# Antibody Fv variants against human PRELID2

The target is human PRELI domain-containing protein 2 (PRELID2): MGVSVDVHQVYKYPFEQVVASFLRKYPNPMDKNVISVKIMEEKRDESTGVIYRKRIAICQNVVPEILRKSLSTLVILCWKKVSILKVPNIQLEEESWLNPRERNMAIRSHCLTWTQYASMKEESVFRESMENPNWTEFIQRGRISITGVGFLNCVLETFASTFLRQGAQKGIRIMEMLLKEQCGAPLAE

The starting Fv, numbered sequentially along its heavy (H:) and light (L:) chains: VH: QVQLQESGAGLVKPSETLSLTCGVAGGSFSGYYWSWIRQPPGKGLEWIGEIYRSGYTDYNPSLKSRVTISVDTSKSQFSLKLSSVTAADTAVYYCARGLTYYDFSQAFDIWGQGTLVTVSS VL: DIQMTQSPSILSASVGDRVTITCRASQSISSKLAWYQQKPGKAPTLVIYKASSLESGVPSRFSGTESGTEFTLTISSLQPDDFATYYCQQWDSYPLTFGQGTKLEIK

Predicted starting complex, target first:
């Protein structure tokens, strides 16, 4: 079994501004968990104008801290039993397809850490809002499936879904702060 | 035009490992999820699992303890191993391309022709 | 797991008939549904994705609609080439799951 978390947000800023702020999200002093980001590949499709980018991010592993502070006995037992969760850093692969002509961008991320025990991916889309062309719709799905710890799989997946949702909300707050700092007040209808 | 072709042994003894390979020709391997799907004779379709070129996999929980999907991007191939097979694993096995699009569609737009694998004692 | 329940299991019809096949999801799947056609001895082929979007090369007599958790494939005027088994499939949640199929037979 696995868990999925869906997030939907409308930024009241034009697509180009939202994308520019998203691309500057790393490195960002407000997101201290991201240690480094390296662009591994970038390609432009001349016929469509689509820009493909592949990045590798190294992030601080905050899972040990979160698990240690948990009040759940079952979560604490999972922490003590699974040493792989204690690795210092996690590695994420991010791919993006920016289409300036159609004013959309798709992003796909996979966690490269813990692959023996967990399958973790995140997919996101930015696109012009159907409601207002000066606004940008953001849709995101995160998925995690944990195996290899028996009955604790469901407990860890339940905890992870809370973590994914909290992480998504933090990302939205960072974007709103960057947009406000860089672009001023949100656009009204 | 993208084409998928399954290959591997069509007869497997009980308790042994079923092994299949899917070759991808005529198009990009990158940017898509690749799946294995099976169909027991006269029955419906069951999704086995998927793989991405990075090595990311996700498996049907009903089979997860016995299944391994792997990828060789340099050969544009991905493979299926299903261990400890029984007669219940007799099926036509398909490889398929997930229709990856910005609204997260995972419909399967390209399928291999399928290969029957019989598990017989 | 999300269960996909198709009805009817077998549908007998004549060329020219308007036919309707239904698929119900055990929970909301937000238009994340595809329809496939499978002829005997052949692989499935994609007909409809996103509940109502027609795949390239599929005749316009095929259409898909949704209402809540119920999804419908309609063939407005059945042709000889349309006799096959039809499957729905959801991708809202893992594992990806298919309906049990509807066999569309010549009357």
């Amino acid at each position: 079994m696995g868990v999925s978390v869906d997030v939907h947000q409308v930024y009241k800023y034009p697509f180009e501004q939202v994308v520019a702020s998203f691309l500057r999200k790393y490195p960002n002093p407000m997101d201290k968990n991201v240690i480094s980001v390296k662009i591994m590949e970038e390609k432009r499709d001349e016929s469509t104008g689509v820009i493909y980018r592949k990045r590798i991010a190294i992030c601080q592993n905050v899972v040990p801290e979160i698990l240690r502070k948990s009040l759940s006995t079952l979560v604490i037992l999972c922490w003590k039993k699974v040493s792989i969760l204690k690795v210092p850093n996690i590695q994420l692969e991010e791919e993006s397809w920016l289409n300036p002509r159609e004013r959309n961008m798709a992003i796909r991320s996979h966690c490269l850490t813990w692959t023996q025990y967990a399958s973790m991916k995140e997919e996101s889309v930015f696109r012009e809002s159907m409601e207002n062309p000066n606004w940008t719709e953001f849709i995101q799905r995160g998925r995690i499936s944990i195996t290899g710890v028996g009955f604790l799989n469901c407990v860890l997946e339940t905890f992870a879904s809370t973590f994914l949702r909290q992480g998504a909300q933090k990302g939205i707050r960072i974007m709103e702060m960057l947009l406000k700092e860089q672009c001023g007040a949100p656009l009204a209808e | 035009q993208v084409q998928l072709q399954e290959s591997g042994a069509g007869l497997v003894k009980p308790s042994e490992t079923l092994s299949l390979t899917c070759g991808v020709a005529g198009g990009s391997f990158s940017g898509y999820y690749w799946s294995w799907i099976r169909q027991p004779p006269g029955k419906g379709l069951e999704w086995i699992g998927e793989i991405y070129r990075s090595g990311y996999t996700d498996y049907n929980p009903s089979l997860k303890s016995r299944v391994t999907i792997s990828v060789d991007t340099s050969k544009s191939q991905f493979s299926l191993k299903l261990s400890s097979v029984t007669a219940a694993d007799t099926a036509v096995y398909y490889c398929a391309r997930g229709l990856t699009y910005y609204d997260f569609s995972q419909a399967f737009d390209i399928w291999g022709q399928g290969t029957l694998v019989t598990v017989s004692s | 797991d999300i269960q996909m329940t198709q009805s009817p299991s077998i549908l007998s019809a004549s060329v020219g008939d308007r036919v309707t096949i239904t698929c119900r999801a055990s929970q909301s799947i937000s238009s994340k549904l595809a329809w496939y056609q499978q002829k005997p001895g052949k692989a499935p082929t994609l007909v409809i994705y996103k509940a109502s979007s027609l795949e390239s090369g599929v005749p316009s007599r095929f259409s898909g609609t949704e209402s809540g958790t119920e999804f419908t494939l309609t063939i407005s005027s059945l042709q000889p080439d349309d006799f096959a088994t039809y499957y729905c499939q959801q991708w809202d949640s893992y594992p990806l799951t298919f309906g049990q199929g509807t066999k569309l037979e010549i009357k």

Every structure and effect described here comes from a computational prediction of the interface, not from a measurement.

## The CDR3 loops

The first step changes L:Trp91 to Asp in CDR-L3, which is expected to hurt badly. The tryptophan's backbone hydrogen bonds to target Arg141, whereas the aspartate variant has no reliable predicted placement on the target. Aspartate could make the same backbone bond, so the likelier problem is losing a large ring that supports the loop. The starting Fv remains the template, the design on which the next replacement is made.

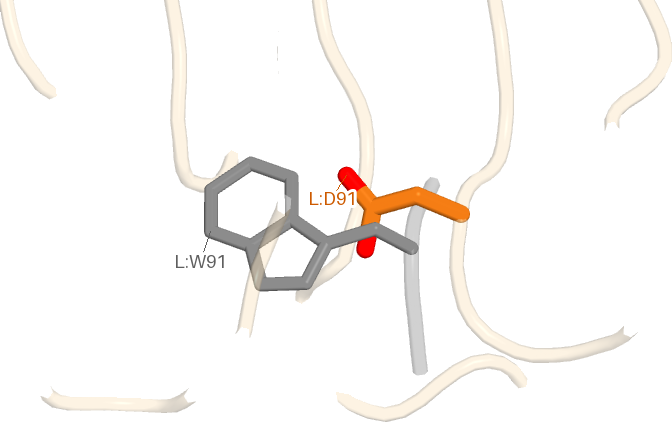
L:Trp91 to Asp, with the old side chain gray and the new one orange; target residues, blue in other close-ups, are too distant to appear. The close-ups each come from a single predicted structure, whose polar contacts are dashed; the text goes by what most predictions agree on, which may be fewer bonds.

Changing H:Thr100 to Asp in CDR-H3 is also expected to hurt a great deal. Threonine only grazes target Arg108, and although an acid might seem a natural partner for that arginine, no trustworthy complex emerges. So light a contact does not explain so large a loss. The template keeps threonine.

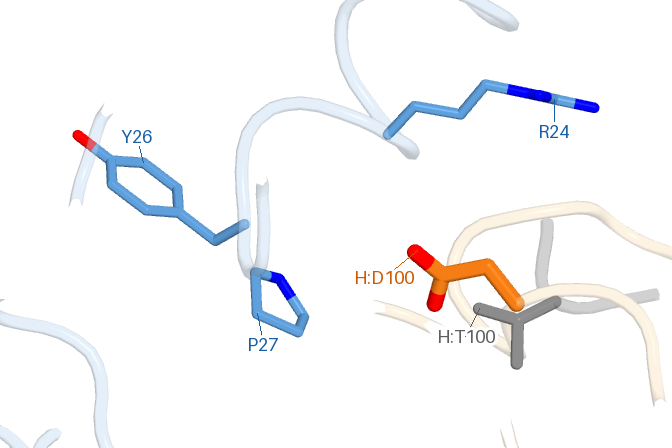
H:Thr100 to Asp, with the old binder overlaid on the new pose and target Arg24, Tyr26 and Pro27 shown.

The next step, L:Trp91 to Tyr, is expected to help and becomes the template. The backbone bond to target Arg141 fades to a marginal contact. Elsewhere, H:Ser54 settles against target His110, while L:Tyr94 stops packing against target Lys121. These exchanges do not clearly explain the gain. Read alongside the aspartate result, they suggest a position that suits an aromatic ring, with the smaller ring fitting better.

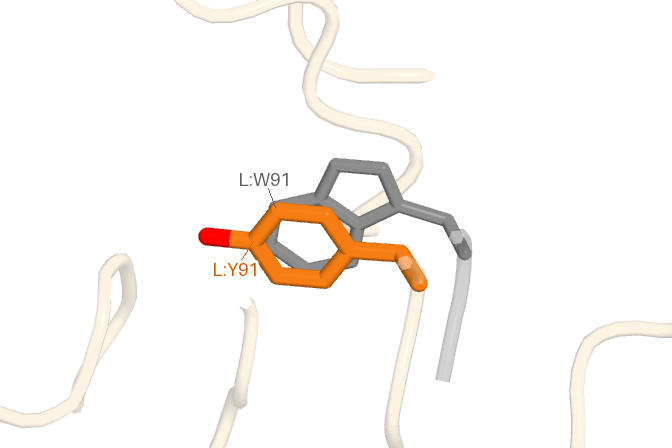
L:Trp91 to Tyr, with no target residue near enough to draw.

## Around the target's Arg141 strand

Replacing L:Lys32 with Arg in CDR-L1 is expected to make little difference, so lysine stays. Either side chain puts a positive charge beside target Arg141, presumably preserving the same repulsion. The H:Thr100 backbone gains a hydrogen bond to target Arg108 and H:Tyr102 meets target Asn99, while H:Phe104 loses touch with target Val125.

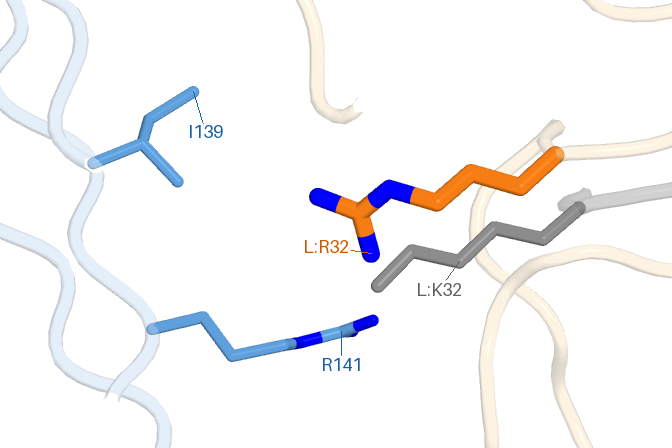
L:Lys32 to Arg, beside target Ile139 and Arg141.

H:Phe104 to Tyr, in CDR-H3, is expected to hurt severely and is not kept. Phenylalanine lies across neighbouring target strands, touching Glu123, Ser124 and Val125 on one and Ile139, Gln140 and Arg141 on the other. With tyrosine, the Fv cannot be placed with confidence. This snug site may have neither room nor a hydrogen bond partner for the added hydroxyl.

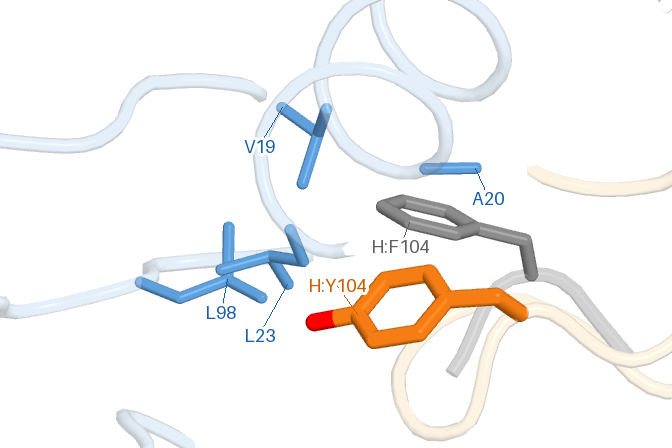
H:Phe104 to Tyr, with the old binder superimposed on the new pose and target Val19, Ala20, Leu23 and Leu98 shown.

For L:Lys32 to Gln, the expected effect is about neutral, and the template is unchanged. Glutamine removes the positive charge next to target Arg141 but hardly reaches that residue. H:Arg53 trades its salt bridge with target Glu93 for one with Glu41, and H:Asp58 loses its bridge to target Arg143. Removing the repulsion is apparently not enough by itself.

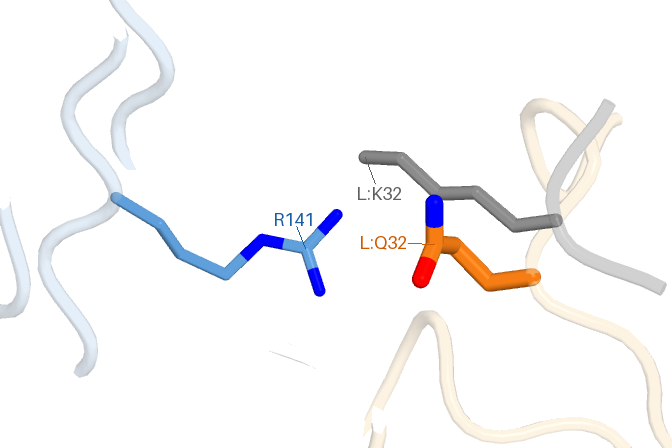
L:Lys32 to Gln, beside target Arg141.

## Heavy-chain loops on the target's strands

The step from H:Arg53 to Tyr in CDR-H2 is expected to hurt heavily. In the template, arginine forms salt bridges with target Glu93 and Glu95, despite the nearby positive charge of target Lys54. Tyrosine cannot supply that charge pairing, and its variant has no dependable docking arrangement. The acidic patch probably matters more than the neighbouring lysine, and arginine is retained.

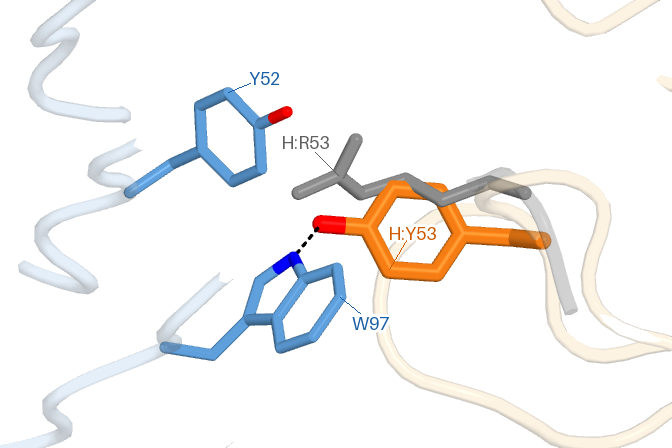
H:Arg53 to Tyr, with the old binder laid over the new pose and target Tyr52 and Trp97 shown.

Changing H:Ser105 to Arg in CDR-H3 is expected to hurt greatly, so the template keeps serine. The serine has no consistent target contact at this stage, yet arginine leaves the position of the whole Fv uncertain. Lost contacts cannot account for this. One possibility is that a long, charged side chain does not fit next to H:Phe104.

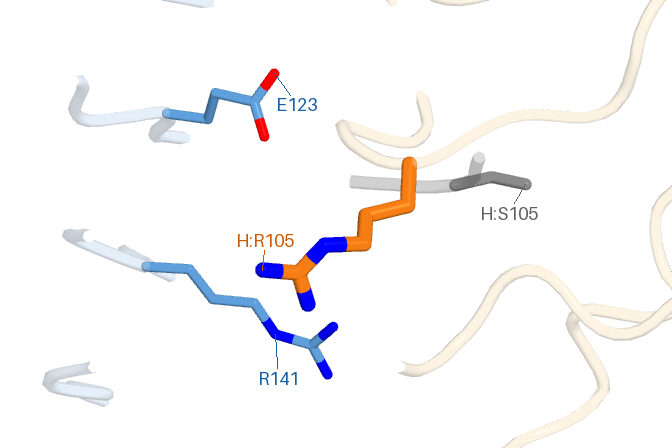
H:Ser105 to Arg, near target Glu123 and Arg141.

## CDR-L1 and CDR-H3 near target Arg141 and Arg143

L:Lys32 to Trp is expected to help, and it joins L:Tyr91 in the template. Where lysine sets like charges side by side, tryptophan packs against target Arg141 and hydrogen bonds to target Asp6. An indole ring suits the flat, charged end of an arginine and also offers an NH donor. Since arginine and glutamine change little here, these added interactions plausibly supply the benefit. Farther away, H:Tyr101 gains packing with target Trp97, although the salt bridge from H:Asp58 to target Arg143 is lost.

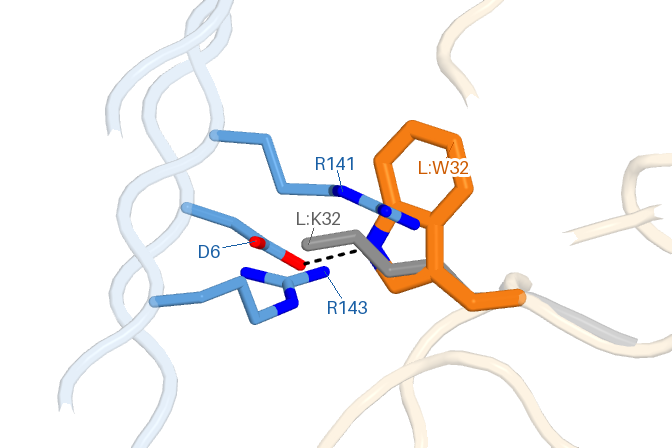
L:Lys32 to Trp, with the old binder overlaid on the new pose and target Asp6, Arg141 and Arg143 shown.

Next comes H:Ser105 to Tyr, which is expected to hurt sharply and is dropped. In the current template, serine hydrogen bonds to target Glu123 through both backbone and side chain. Tyrosine instead rests against target Ile139 and Arg141 and hydrogen bonds to the latter, while L:Trp32 loses its packing on that arginine. The rings may be competing for it. Together with the arginine replacement, this suggests that H:105 needs to stay small.

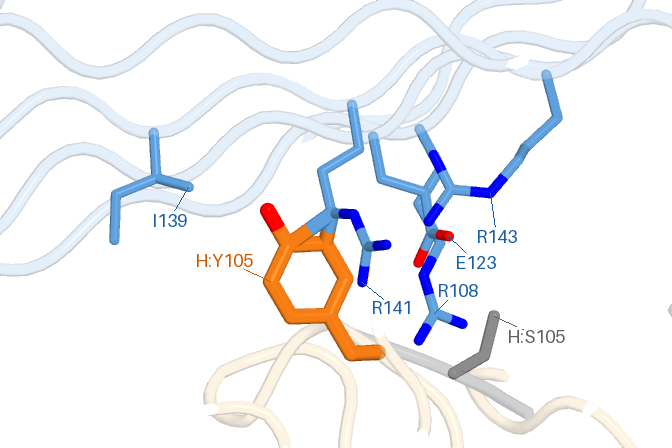
H:Ser105 to Tyr, among target Arg108, Glu123, Ile139, Arg141 and Arg143.

One position along, H:Gln106 to Ser is expected to help and is carried into the template. Glutamine only brushes target Lys121 and Glu123, whereas serine hydrogen bonds to target Arg143. H:Ser105 also gains a bond to that arginine, H:Phe104 adds packing with target Gln140, and H:Tyr56 with target Cys111. The shorter side chain may let CDR-H3 sit more closely against the strands.

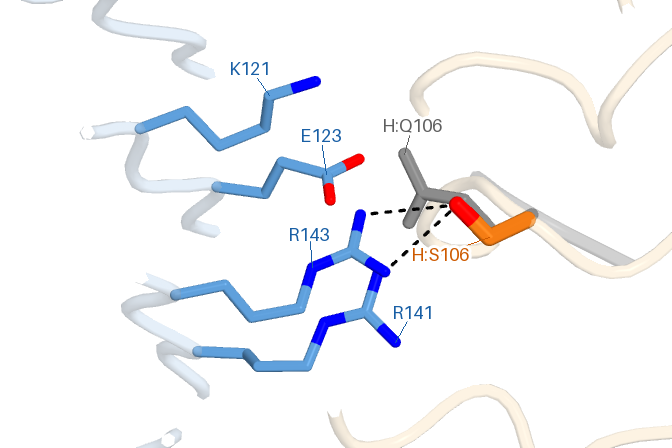
H:Gln106 to Ser, with target Lys121, Glu123, Arg141 and Arg143.

## CDR-L3 and CDR-H2

Reversing a charge with L:Asp92 to Lys is expected to hurt badly. Aspartate sits close to the like charge of target Asp6, but its backbone and side chain both hydrogen bond to target Ser4. Lysine gives up those bonds for a salt bridge with Asp6, and H:Tyr56 loses contact with target Cys111 and Leu112. The new charge pair seems not to repay the disruption, and aspartate stays.

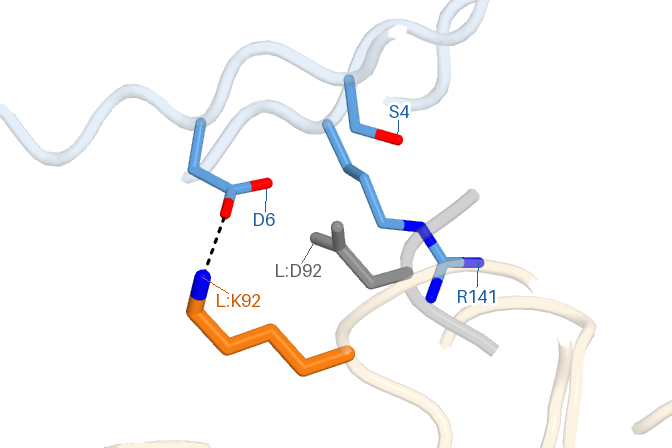
L:Asp92 to Lys, near target Ser4, Asp6 and Arg141.

H:Tyr56 to Thr is expected to leave things much as they are, and the template retains tyrosine. Its ring packs against target His110, Cys111, Leu112, Thr115, Ser119 and Lys121, and it hydrogen bonds to the target backbone at Cys111 and Met120. Threonine makes no lasting contact, though L:Tyr94 gains a backbone bond with target Met1. The contacts do not explain this tolerance, a reminder that a well-connected residue can still be replaceable.

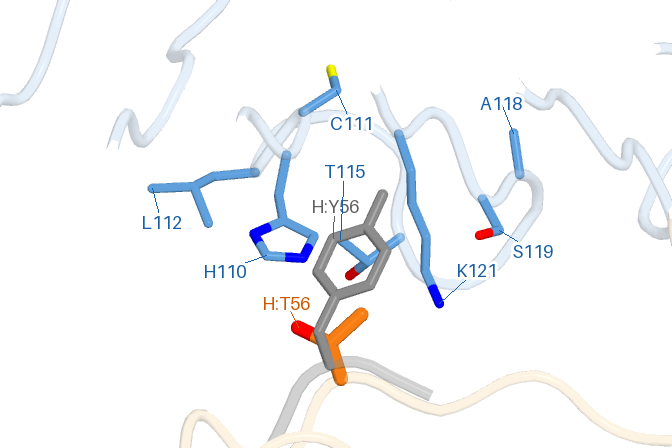
H:Tyr56 to Thr, with target residues including His110, Cys111, Leu112, Ser119 and Lys121.

The replacement of L:Asp92 with Trp is expected to hurt severely and is not adopted. The bonds to target Ser4 disappear as tryptophan packs against target Ile139 and makes a backbone hydrogen bond to Arg141. The Fv shifts on the target, and H:Tyr52 loses its packing against target Glu95. Both replacements at L:92 sacrifice the Ser4 bonds, suggesting that these help hold the Fv in position.

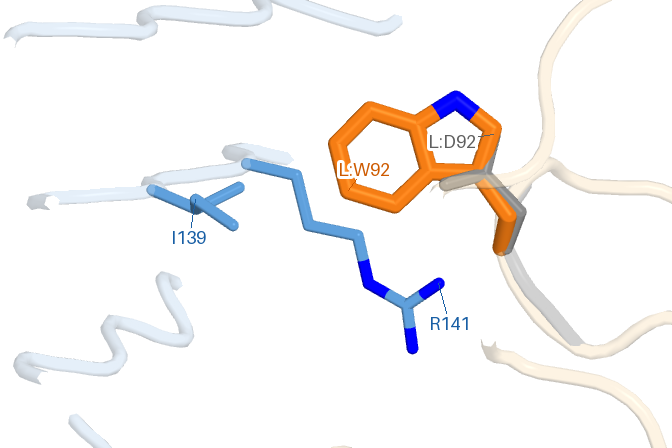
L:Asp92 to Trp, with the old binder superimposed on the new pose and target Ile139 and Arg141 shown.

## The interface as a whole

The best variant in the series combines L:Trp91 to Tyr, L:Lys32 to Trp and H:Gln106 to Ser. It ranks far above the starting Fv, and its interface is predicted with confidence.

Its sequence: VH: QVQLQESGAGLVKPSETLSLTCGVAGGSFSGYYWSWIRQPPGKGLEWIGEIYRSGYTDYNPSLKSRVTISVDTSKSQFSLKLSSVTAADTAVYYCARGLTYYDFSSAFDIWGQGTLVTVSS VL: DIQMTQSPSILSASVGDRVTITCRASQSISSWLAWYQQKPGKAPTLVIYKASSLESGVPSRFSGTESGTEFTLTISSLQPDDFATYYCQQYDSYPLTFGQGTKLEIK

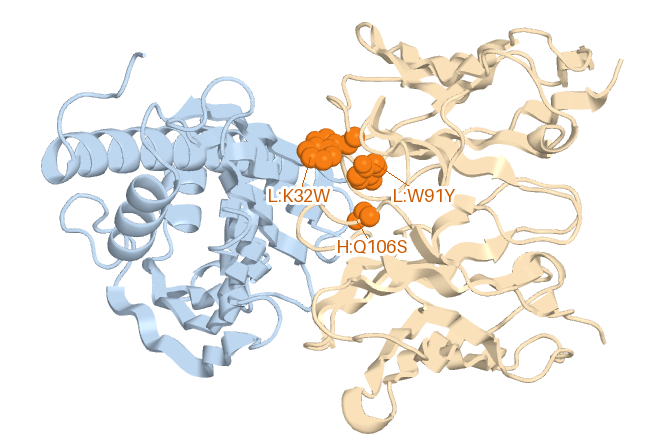
The whole final complex, with the target pale blue, the binder pale orange and the side chains that differ from the start as orange spheres.

On the heavy chain, the predictions favor phenylalanine at H:104, spanning the target strands around Val125 and Ile139. They favor small polar residues at H:105 and H:106, hydrogen bonding to target Glu123 and Arg143. Threonine is preferred to aspartate at H:100, and arginine to tyrosine at H:53, although neither is a prominent contact in the final complex. H:Tyr33 and H:Tyr52 engage target Arg108 and His110, while H:Glu50 and H:Asp58 pair with target Lys121, but no step tests these positions. H:56 tolerates threonine.

On the light chain, the predictions favor tryptophan at L:32 against target Arg141 and Asp6, tyrosine at L:91, and aspartate at L:92 bonded to target Ser4. They argue against a hydroxyl on the H:104 ring, bulk at H:105, an acid at L:91, and trading the hydrogen bonds of L:Asp92 for an opposite charge or a large ring.